# Fitting a minibinder to a CheX-like domain

How does a small protein cover greasy side chains that lie among acidic ones? Burying hydrocarbon is favorable, but any charge or backbone group buried alongside it loses water and needs a new partner. This is the problem posed by our target, a chemotaxis phosphatase CheX-like domain-containing protein from Desulfobulbaceae.

Target sequence: MDEQFRQMIYDTFSEVFETMFFTFLEPIDELPGAAAFSGDDDYIQANIAYHGPESGSFTLCLPRRLARNITMNFLGVDEGEVSEAQMLDTAKETANMAVGSLLGRVDPGGEARLHIPEAHLLDEFSVRELLEQPGVLLFNTDFGSLWVVFSK

Starting binder, 71 residues: MLSREEMKKIIEEAIEEAKEKGNNLIVYLLEKLKEKLENAPIEEVQEAFQEVFRRVYMMEVLRGYSYREYR

The predicted pose of the binder on its target:
């Protein structure tokens, strides 16, 4: 992945999380080994694809703690009021906003078309498999690690 | 400063738009705001209205591309 594009992803995702969810993302340039992660949270996966002059897809993996917190912030509700369906919807809208905003930067002509995102709970989450993905980006947050995988 | 009646019209139009786009989070926010419009003092309603529509507006700005194909 091109370094300029990687930096655009970092900047775009950070802007969305800070603006919409009041959540700081710390990009991690040097990926740690799998042993650095305890792996004790459940994850939500959101997927979104686009097509146009170039095509691609993004996978976002959010720990449940992060998904709950950003849902609380967006809806203005208490932790106990957040449903699983709302966390899934929030993950989908996060994908929409982040990738849509990224496309606005890289495709100013507006030729790219964004598909409808989907999201689901992950039964098992493999840090080792994610660290091996060539398009993986990692962010630290106060509520766990956000994983973003770009694929062409 | 918007009246209750002006806010109601804006909220109802925004709800219909959000439903057409399939944005369940925005529908939820706006339905809660509509309920507050009916049941709370005007000062609380105006504060909630401003905050909810700030979120809706910012989501639209950030999603700019995402609605071109899926309406």
């Amino acid at each position: 992945m091109d370094e300029q594009f990687r930096q655009m992803i970092y900047d775009t995702f950070s802007e969305v999380f800070e603006t919409m969810f009041f959540t700081f993302l710390e990009p991690i340039d040097e990926l740690p080994g799998a042993a650095a992660f305890s792996g004790d949270d459940d994850y939500i996966q959101a997927n979104i694809a686009y097509h146009g002059p170039e095509s691609g897809s993004f996978t976002l993996c959010l720990p449940r703690r992060l998904a709950r917190n950003i849902t609380m912030n967006f809806l203005g509700v208490d932790e106990g009021e957040v449903s699983e369906a709302q966390m899934l919807d929030t993950a989908k809208e996060t994908a929409n906003m982040a990738v849509g905003s990224l496309l606005g930067r890289v495709d100013p002509g507006g030729e790219a078309r964004l598909h409808i995102p989907e999201a689901h709970l992950l039964d098992e989450f493999s840090v080792r498999e994610l660290l091996e993905q060539p398009g993986v980006l990692l962010f630290n947050t106060d509520f766990g690690s956000l994983w973003v995988v770009f694929s062409k | 400063m918007l009246s209750r009646e002006e806010m109601k019209k804006i909220i109802e139009e925004a709800i219909e738009e959000a439903k057409e786009k399939g944005n369940n989070l925005i529908v939820y926010l706006l339905e809660k705001l509509k309920e507050k419009l009916e049941n709370a003092p005007i000062e609380e309603v105006q504060e909630a209205f401003q905050e909810v529509f700030r979120r809706v507006y910012m989501m639209e700005v950030l999603r700019g591309y995402s609605y071109r194909e899926y309406r």

All structures and binding outcomes here are computed predictions, not laboratory measurements.

Initially, binder helix 2 lays Leu25, Ile26, Tyr28 and Leu29 around target Phe74 and Leu75. Helix 3 contributes Arg55, Met58, Met59, Leu62 and Arg63, reaching target Met20, Phe74, Glu93 and Met97. Substitutions always belong to the binder, and each variant is compared with the parent sequence, the best design so far.

## Variant 1

Problem: Is predicted binding diminished in the Leu29Trp, Arg55Ile variant?

Solution: Yes, greatly. Trp29 meets target Phe74 and Leu75 just as leucine does. Ile55 still touches Phe74 but cannot supply arginine's hydrogen bond to its backbone. That loss may matter, as may tryptophan's bulk. The parent sequence stays.

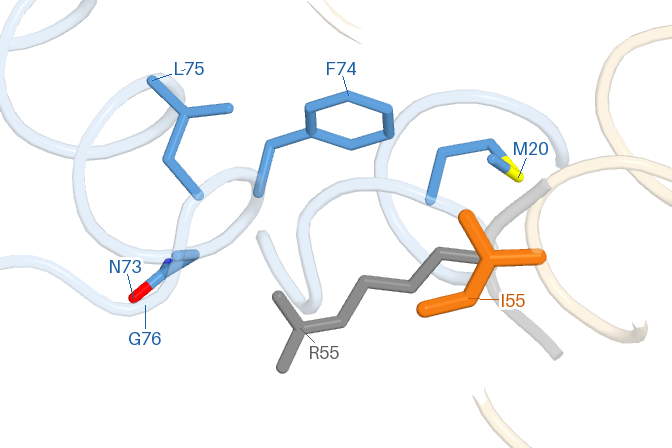
Arg55Ile near target Asn73, Phe74 and Leu75, with the old side chain gray, the new one orange and target residues blue. Each close-up shows one of several predicted models, with close polar atoms joined by dashes; the discussion ignores those that don't recur across predictions.

## Variant 2

Problem: Is Leu62Phe with Glu69Asn a predicted upgrade?

Solution: Yes, an upgrade. Phe62 keeps leucine's contacts with target Val16, Met20, Met97 and Ser101 and extends to Glu15 and Thr19. Asn69, in helix 4, grazes target Leu114 through Ile116, where glutamate has no stable contact. The ring plausibly fills its hydrophobic hollow better, though the substitutions are not tested separately. Both carry forward.

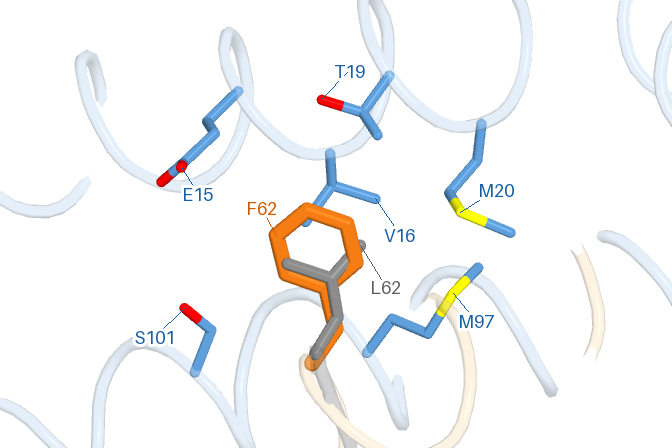
Leu62Phe among target Glu15, Val16, Thr19, Met20 and Met97.

## Variant 3

Problem: Do Tyr28Glu, Lys32Ala, Arg63Pro and Asn69Glu give the target a stronger predicted partner?

Solution: No, a far weaker one. Glu28 trades target Leu75 and Val77 for a hydrogen bond to Gln86, Ala32 loses lysine's hold on target Gly76 and Val77, and Glu69 merely brushes target Arg113. Pro63 removes the salt bridge to target Glu93 and may distort helix 3, since neighboring Phe62 loses its backbone bond to target Ser101. None is kept.

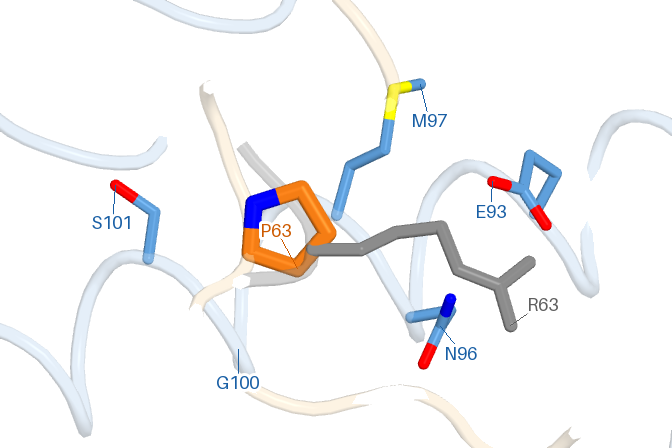
Arg63Pro beside target Glu93, Asn96, Met97 and Gly100.

## Variant 4

Problem: Does Asn24Lys with Phe62Leu leave modelled binding intact?

Solution: No, it impairs binding. Position 24 only skims target Asp89 either way, while Leu62 gives up target Glu15 and Thr19. Together with variant 2, this suggests that the ring's extra reach is useful. The parent sequence stands.

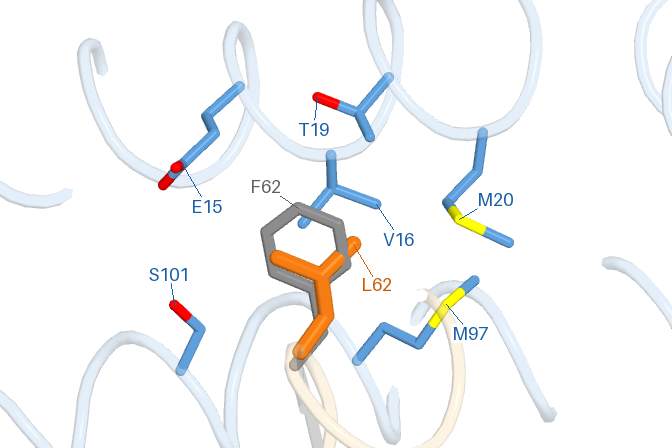
Phe62Leu among target Glu15, Val16, Thr19, Met20 and Met97.

## Variant 5

Problem: Is predicted binding diminished in the Asn23Asp, Met58Leu variant?

Solution: No, it is enhanced. The local contacts do not explain why: Asp23, in a loop, brings a like charge near target Glu93, and Leu58 keeps target Met20 but loses Thr19. The benefit may come from helix 4, where Ser66 now touches target Leu103 and hydrogen-bonds to the backbone of Ala112 and Leu114. Both substitutions join the parent sequence.

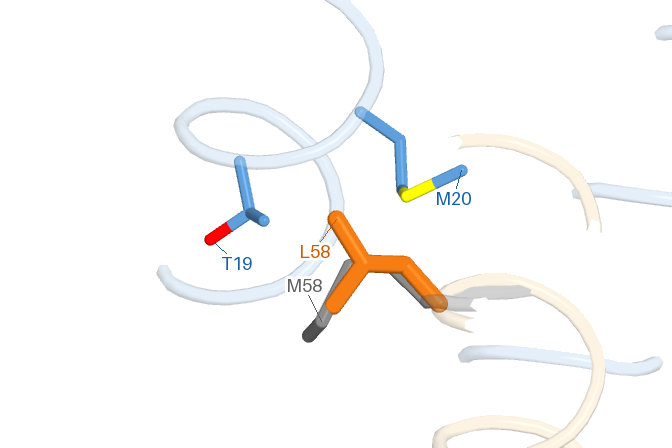
Met58Leu next to target Thr19 and Met20.

## Variant 6

Problem: Is Leu25Val with Arg63Lys a predicted upgrade?

Solution: No, a steep downgrade. The shorter Val25 retains target Phe74 and Glu93 but no longer reaches Leu75, Asp89 or Thr90. Lys63 preserves the salt bridge to target Glu93, so lost packing at 25 is a plausible cause, although lysine may not fully replace arginine. Neither is adopted.

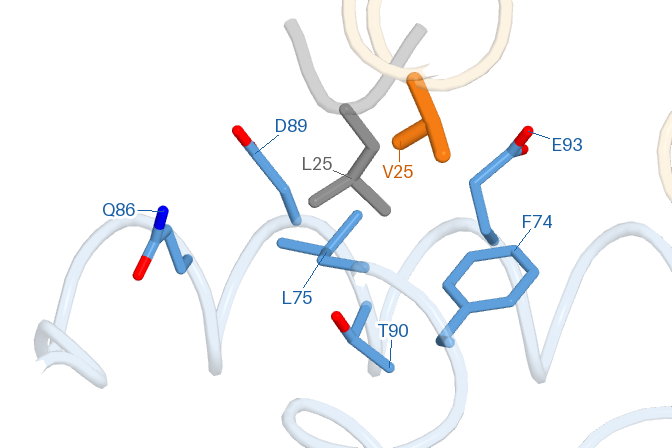
Leu25Val facing target Phe74, Leu75, Asp89, Thr90 and Glu93.

## Variant 7

Problem: Could Leu29Ala with Arg68Gln give the target a stronger predicted partner?

Solution: No, a weaker one. Alanine's methyl group scarcely reaches target Phe74 and Leu75, which leucine covers. Gln68 removes a like charge near target Arg113, but any relief seems outweighed by the thinner hydrophobic contact. The parent sequence stays.

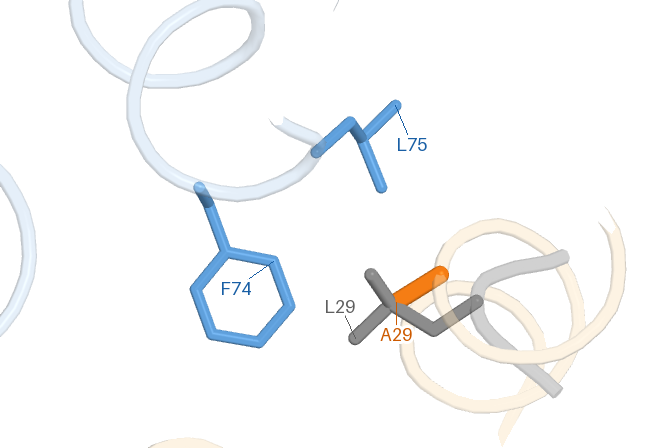
Leu29Ala opposite target Phe74 and Leu75.

## Variant 8

Problem: Do Leu29Met, Met59Lys, Ser66Val and Arg71Met leave modelled binding intact?

Solution: No, they impair it severely. Met29 keeps leucine's partners, and Met71 shifts from target Ile116 to Arg113 through His115. Val66 loses serine's hydrogen bonds to the target backbone. Lys59 gains a salt bridge to target Glu93 but puts a charge beside Phe74 and Met97, where shedding water may cost more than the bridge repays. All are discarded.

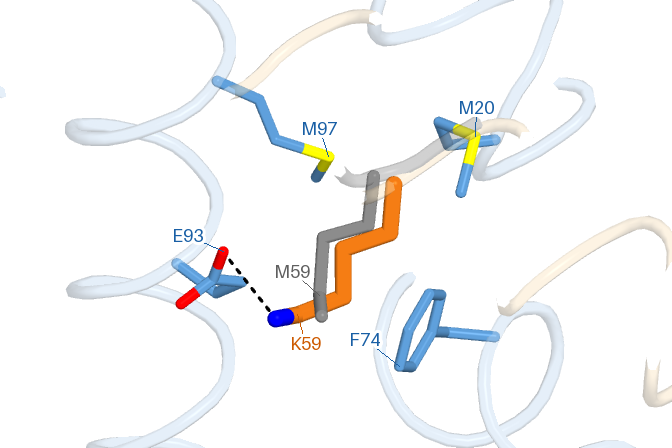
Met59Lys near target Phe74, Glu93 and Met97.

## Variant 9

Problem: Is predicted binding diminished in the Asn24Gln, Leu25Phe variant?

Solution: Yes, sharply. Gln24 loses a faint contact with target Asp89, and Phe25 touches the same residues as leucine. However, binder Leu29 and Arg55 lose their packing and hydrogen bond, respectively, with target Phe74, which hints that the ring displaces its neighbors. With variant 6, this suggests a size preference at 25. The parent sequence stands.

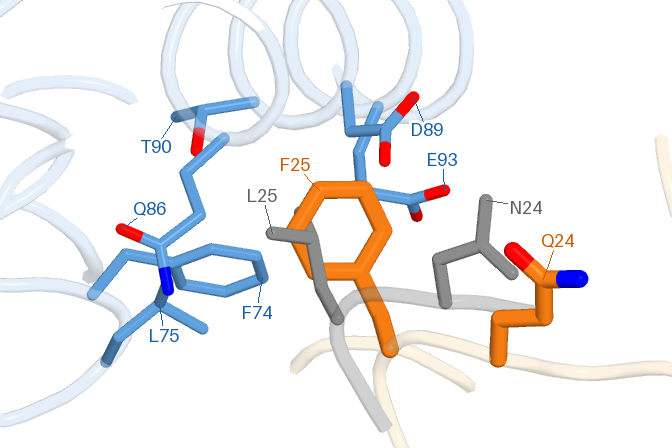
Leu25Phe and Asn24Gln near target Phe74, Leu75, Asp89 and Glu93.

## Variant 10

Problem: Is Leu29Met with Phe62Met a predicted upgrade?

Solution: No, a large downgrade. Met29 keeps leucine's partners, and Met62 keeps phenylalanine's except target Glu15, so these contacts explain little. Flexible methionines may fit less snugly and pay more entropy on binding. Neither is kept.

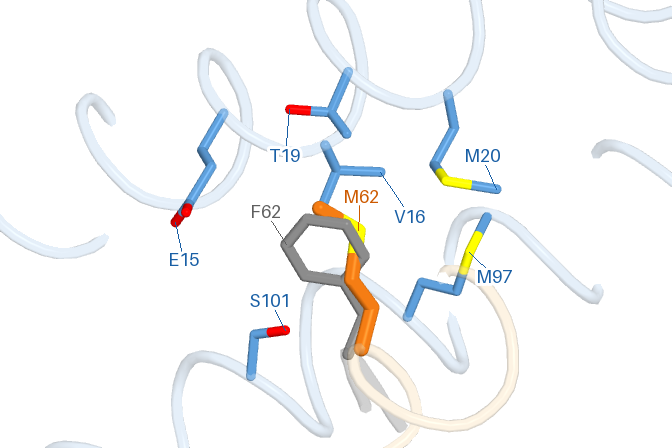
Phe62Met among target Glu15, Val16, Thr19, Met20 and Met97.

## Variant 11

Problem: Do Leu25Glu, Tyr28Arg, Phe62Val and Arg68His give the target a stronger predicted partner?

Solution: No, a much weaker one. The complex cannot be modelled reliably, so the new contacts are unknown. In the parent's arrangement, Glu25 would face target Asp89 and Glu93, Arg28 would bring charge to target Leu75, and Val62 would probably underfill its hollow. His68 replaces an arginine near target Arg113. The parent sequence stays.

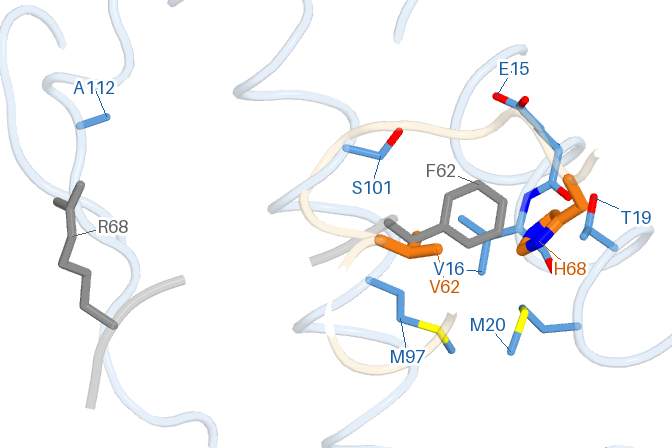
Phe62Val and Arg68His, superimposed on the parent's pose, with target Val16, Met20, Met97 and Ala112.

## Variant 12

Problem: Do Lys32Tyr, Leu37Ala, Met59Val and Tyr65Asn leave modelled binding intact?

Solution: Yes, and they improve it. Tyr32 exchanges lysine's hydrogen bonds to the target backbone for packing against Leu75 and a hydrogen bond to Gln86, while keeping Val77. Binder Tyr28 gains a hydrogen bond to target Asp89. The compact Val59 retains target Phe74, Glu93 and Met97, whereas Ala37 and Asn65 make no lasting contact. Tyrosine's mix of ring and hydroxyl may suit this partly polar edge, but credit belongs to the set, and all four carry forward.

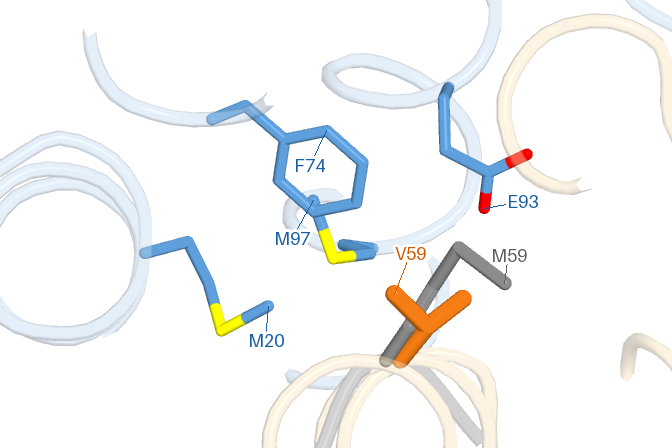
Met59Val near target Phe74, Glu93 and Met97.

## Variant 13

Problem: Is predicted binding diminished in the Arg63Pro, Tyr70Arg variant?

Solution: Yes, greatly. As in variant 3, proline removes the salt bridge to target Glu93, and binder Phe62 loses its backbone bond to target Ser101, again suggesting a disturbed helix. Arg70 trades tyrosine's packing along target Arg113 through His115 for a hydrogen bond to the Gly110 backbone. Neither is adopted.

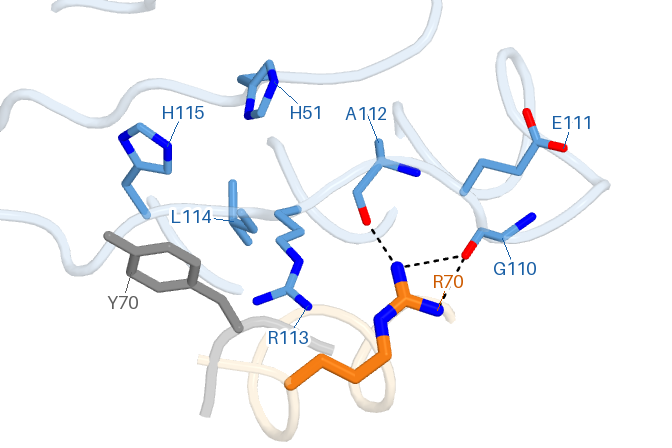
Tyr70Arg beside target Gly110, Arg113, Leu114 and His115.

## Variant 14

Problem: Is Tyr32Met with Arg63Glu a predicted upgrade?

Solution: No, a downgrade. Met32 still covers target Leu75 and Val77 but loses the hydrogen bond to Gln86. Glu63 turns the attraction to target Glu93 into a meeting of like charges. Either change could be costly. The parent sequence stands.

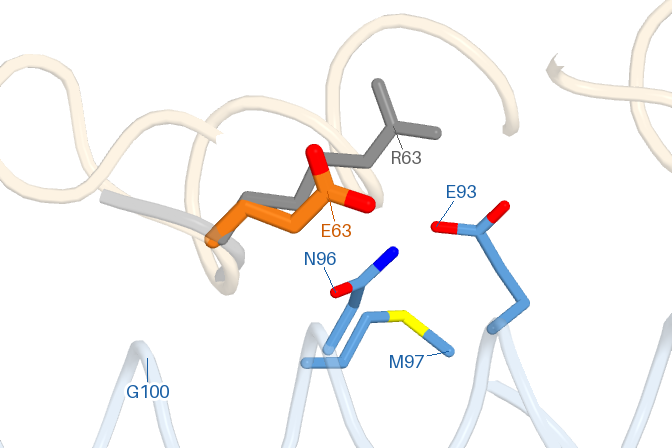
Arg63Glu near target Glu93, Asn96 and Met97.

## Variant 15

Problem: Does Tyr32Trp with Val59Ile give the target a stronger predicted partner?

Solution: No, a weaker one. Trp32 only brushes target Leu75 and Gly76, giving up Val77 and the bond to Gln86. Ile59 has the same partners as valine. The visible loss is at 32, suggesting that a bigger ring is no substitute for a well-placed tyrosine. Neither is kept.

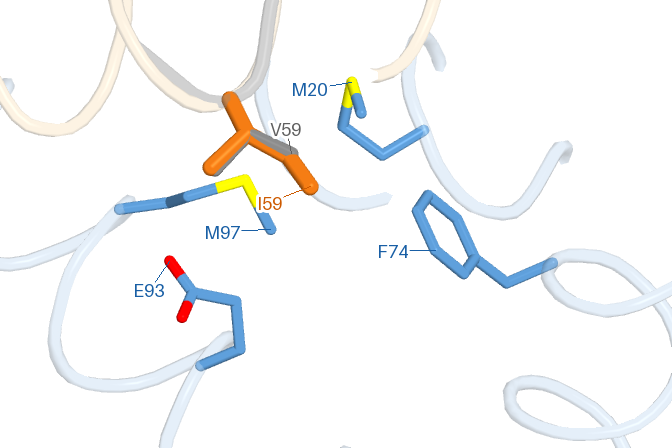
Val59Ile near target Phe74, Glu93 and Met97.

## Variant 16

Problem: Do Val59Tyr, Phe62Asn, Arg63Ala and Ser66Val leave modelled binding intact?

Solution: No, they impair it heavily. Tyr59 hydrogen-bonds to target Glu93 and Asn96 but leaves Phe74. Small, polar Asn62 abandons target Glu15, Val16, Thr19 and Met20. Ala63 loses the salt bridge, and Val66 loses the backbone pairing with target Leu114. The new polar contacts apparently cannot compensate, and the parent sequence stays.

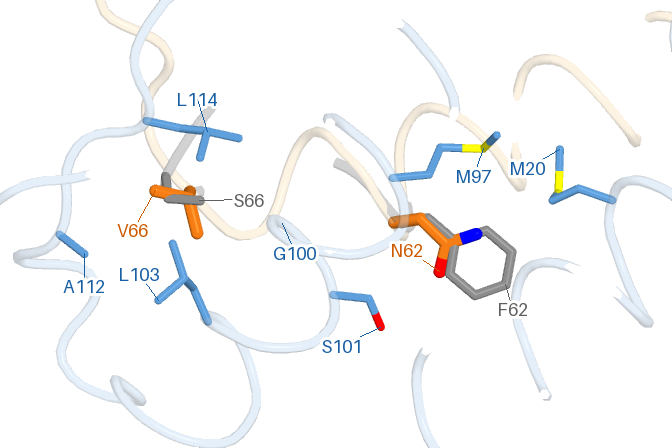
Phe62Asn and Ser66Val with target Met20, Met97, Leu103 and Leu114.

## Variant 17

Problem: Is predicted binding diminished in the Arg55Gly, Phe62Arg variant?

Solution: Yes, drastically, and no trustworthy binding geometry emerges. Glycine cannot make arginine's hydrogen bonds to the backbone of target Asn73 and Phe74, and it tends to destabilize helices. Arg62 would presumably push a charge among target Val16, Met20 and Met97. Both are discarded.

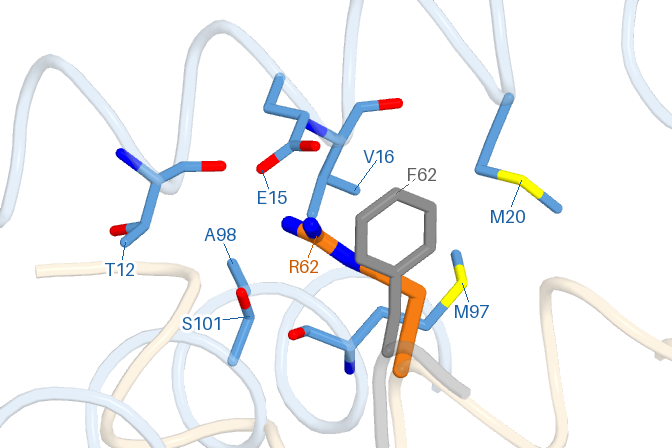
Phe62Arg, superimposed on the parent's pose, with target Glu15, Val16, Met20 and Met97.

## Variant 18

Problem: Is the combination of Val59Ile, Phe62Leu, Arg63Lys and Asn69Glu a predicted upgrade?

Solution: No, a major downgrade. Ile59 exchanges target Glu93 for Met20, and Lys63 keeps the salt bridge. Leu62 now packs against only target Met20. Glu69 swaps asparagine's hydrogen bonds to the backbone of target Gly110 and Ala112 for bonds to His51 and Leu114. Conservative changes can add up, and the underfilled hollow at 62 is a likely contributor. The parent sequence stands.

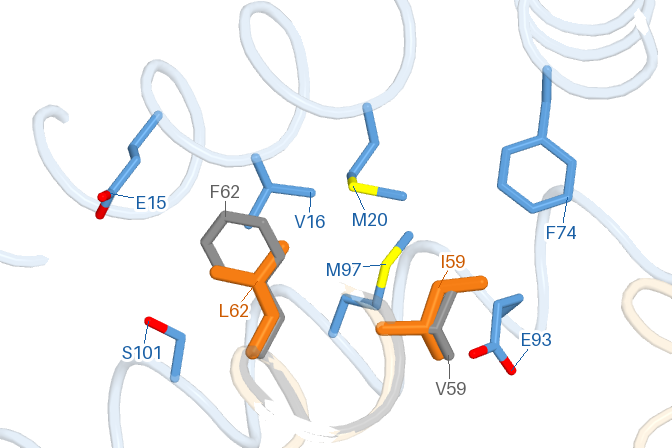
Phe62Leu and Val59Ile with target Val16, Met20, Phe74 and Met97.

## The resulting design

Variant 12 is the best overall, carrying Asn23Asp, Lys32Tyr, Leu37Ala, Met58Leu, Met59Val, Leu62Phe, Tyr65Asn and Glu69Asn. It is predicted to bind far better than the starting binder, with a confidently modelled interface.

Final sequence: MLSREEMKKIIEEAIEEAKEKGDNLIVYLLEYLKEKAENAPIEEVQEAFQEVFRRVYLVEVFRGNSYRNYR

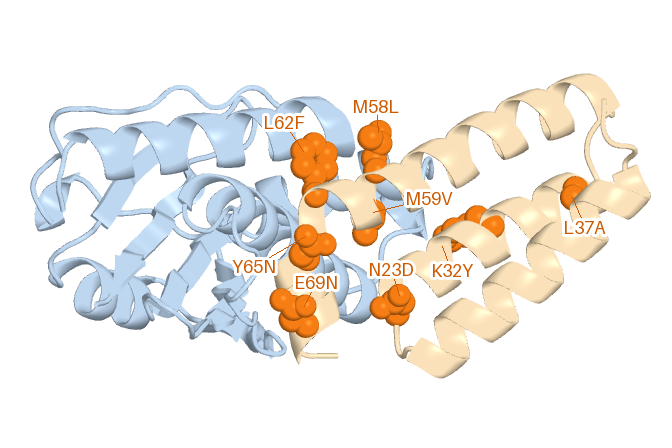
The whole final complex, with the target pale blue, the binder pale orange and side chains that differ from the start as orange spheres.

## What this target wants

Because every variant changes several positions, these preferences are inferences.

On binder helix 2, the predictions favor leucines at 25 and 29 over target Phe74 and Leu75, with tyrosines at 28 and 32 combining packing with hydrogen bonds to target Asp89 and Gln86.

On helix 3, they favor phenylalanine at 62, against target Val16, Met20 and Met97, with modest hydrophobic side chains at 58 and 59. Arginine at 55 serves the backbone of target Asn73 and Phe74, and arginine at 63 pairs with target Glu93. From helix 4 onward, Ser66, Asn69 and Arg71 hydrogen-bond to the backbone of the target loop around Leu114, while Tyr67 and Tyr70 lie against it.

The predictions disfavor replacing Phe62 with anything smaller, more flexible or polar, resizing the leucines at 25 and 29, putting charge into the hydrophobic contacts, and placing proline or an acid at 63.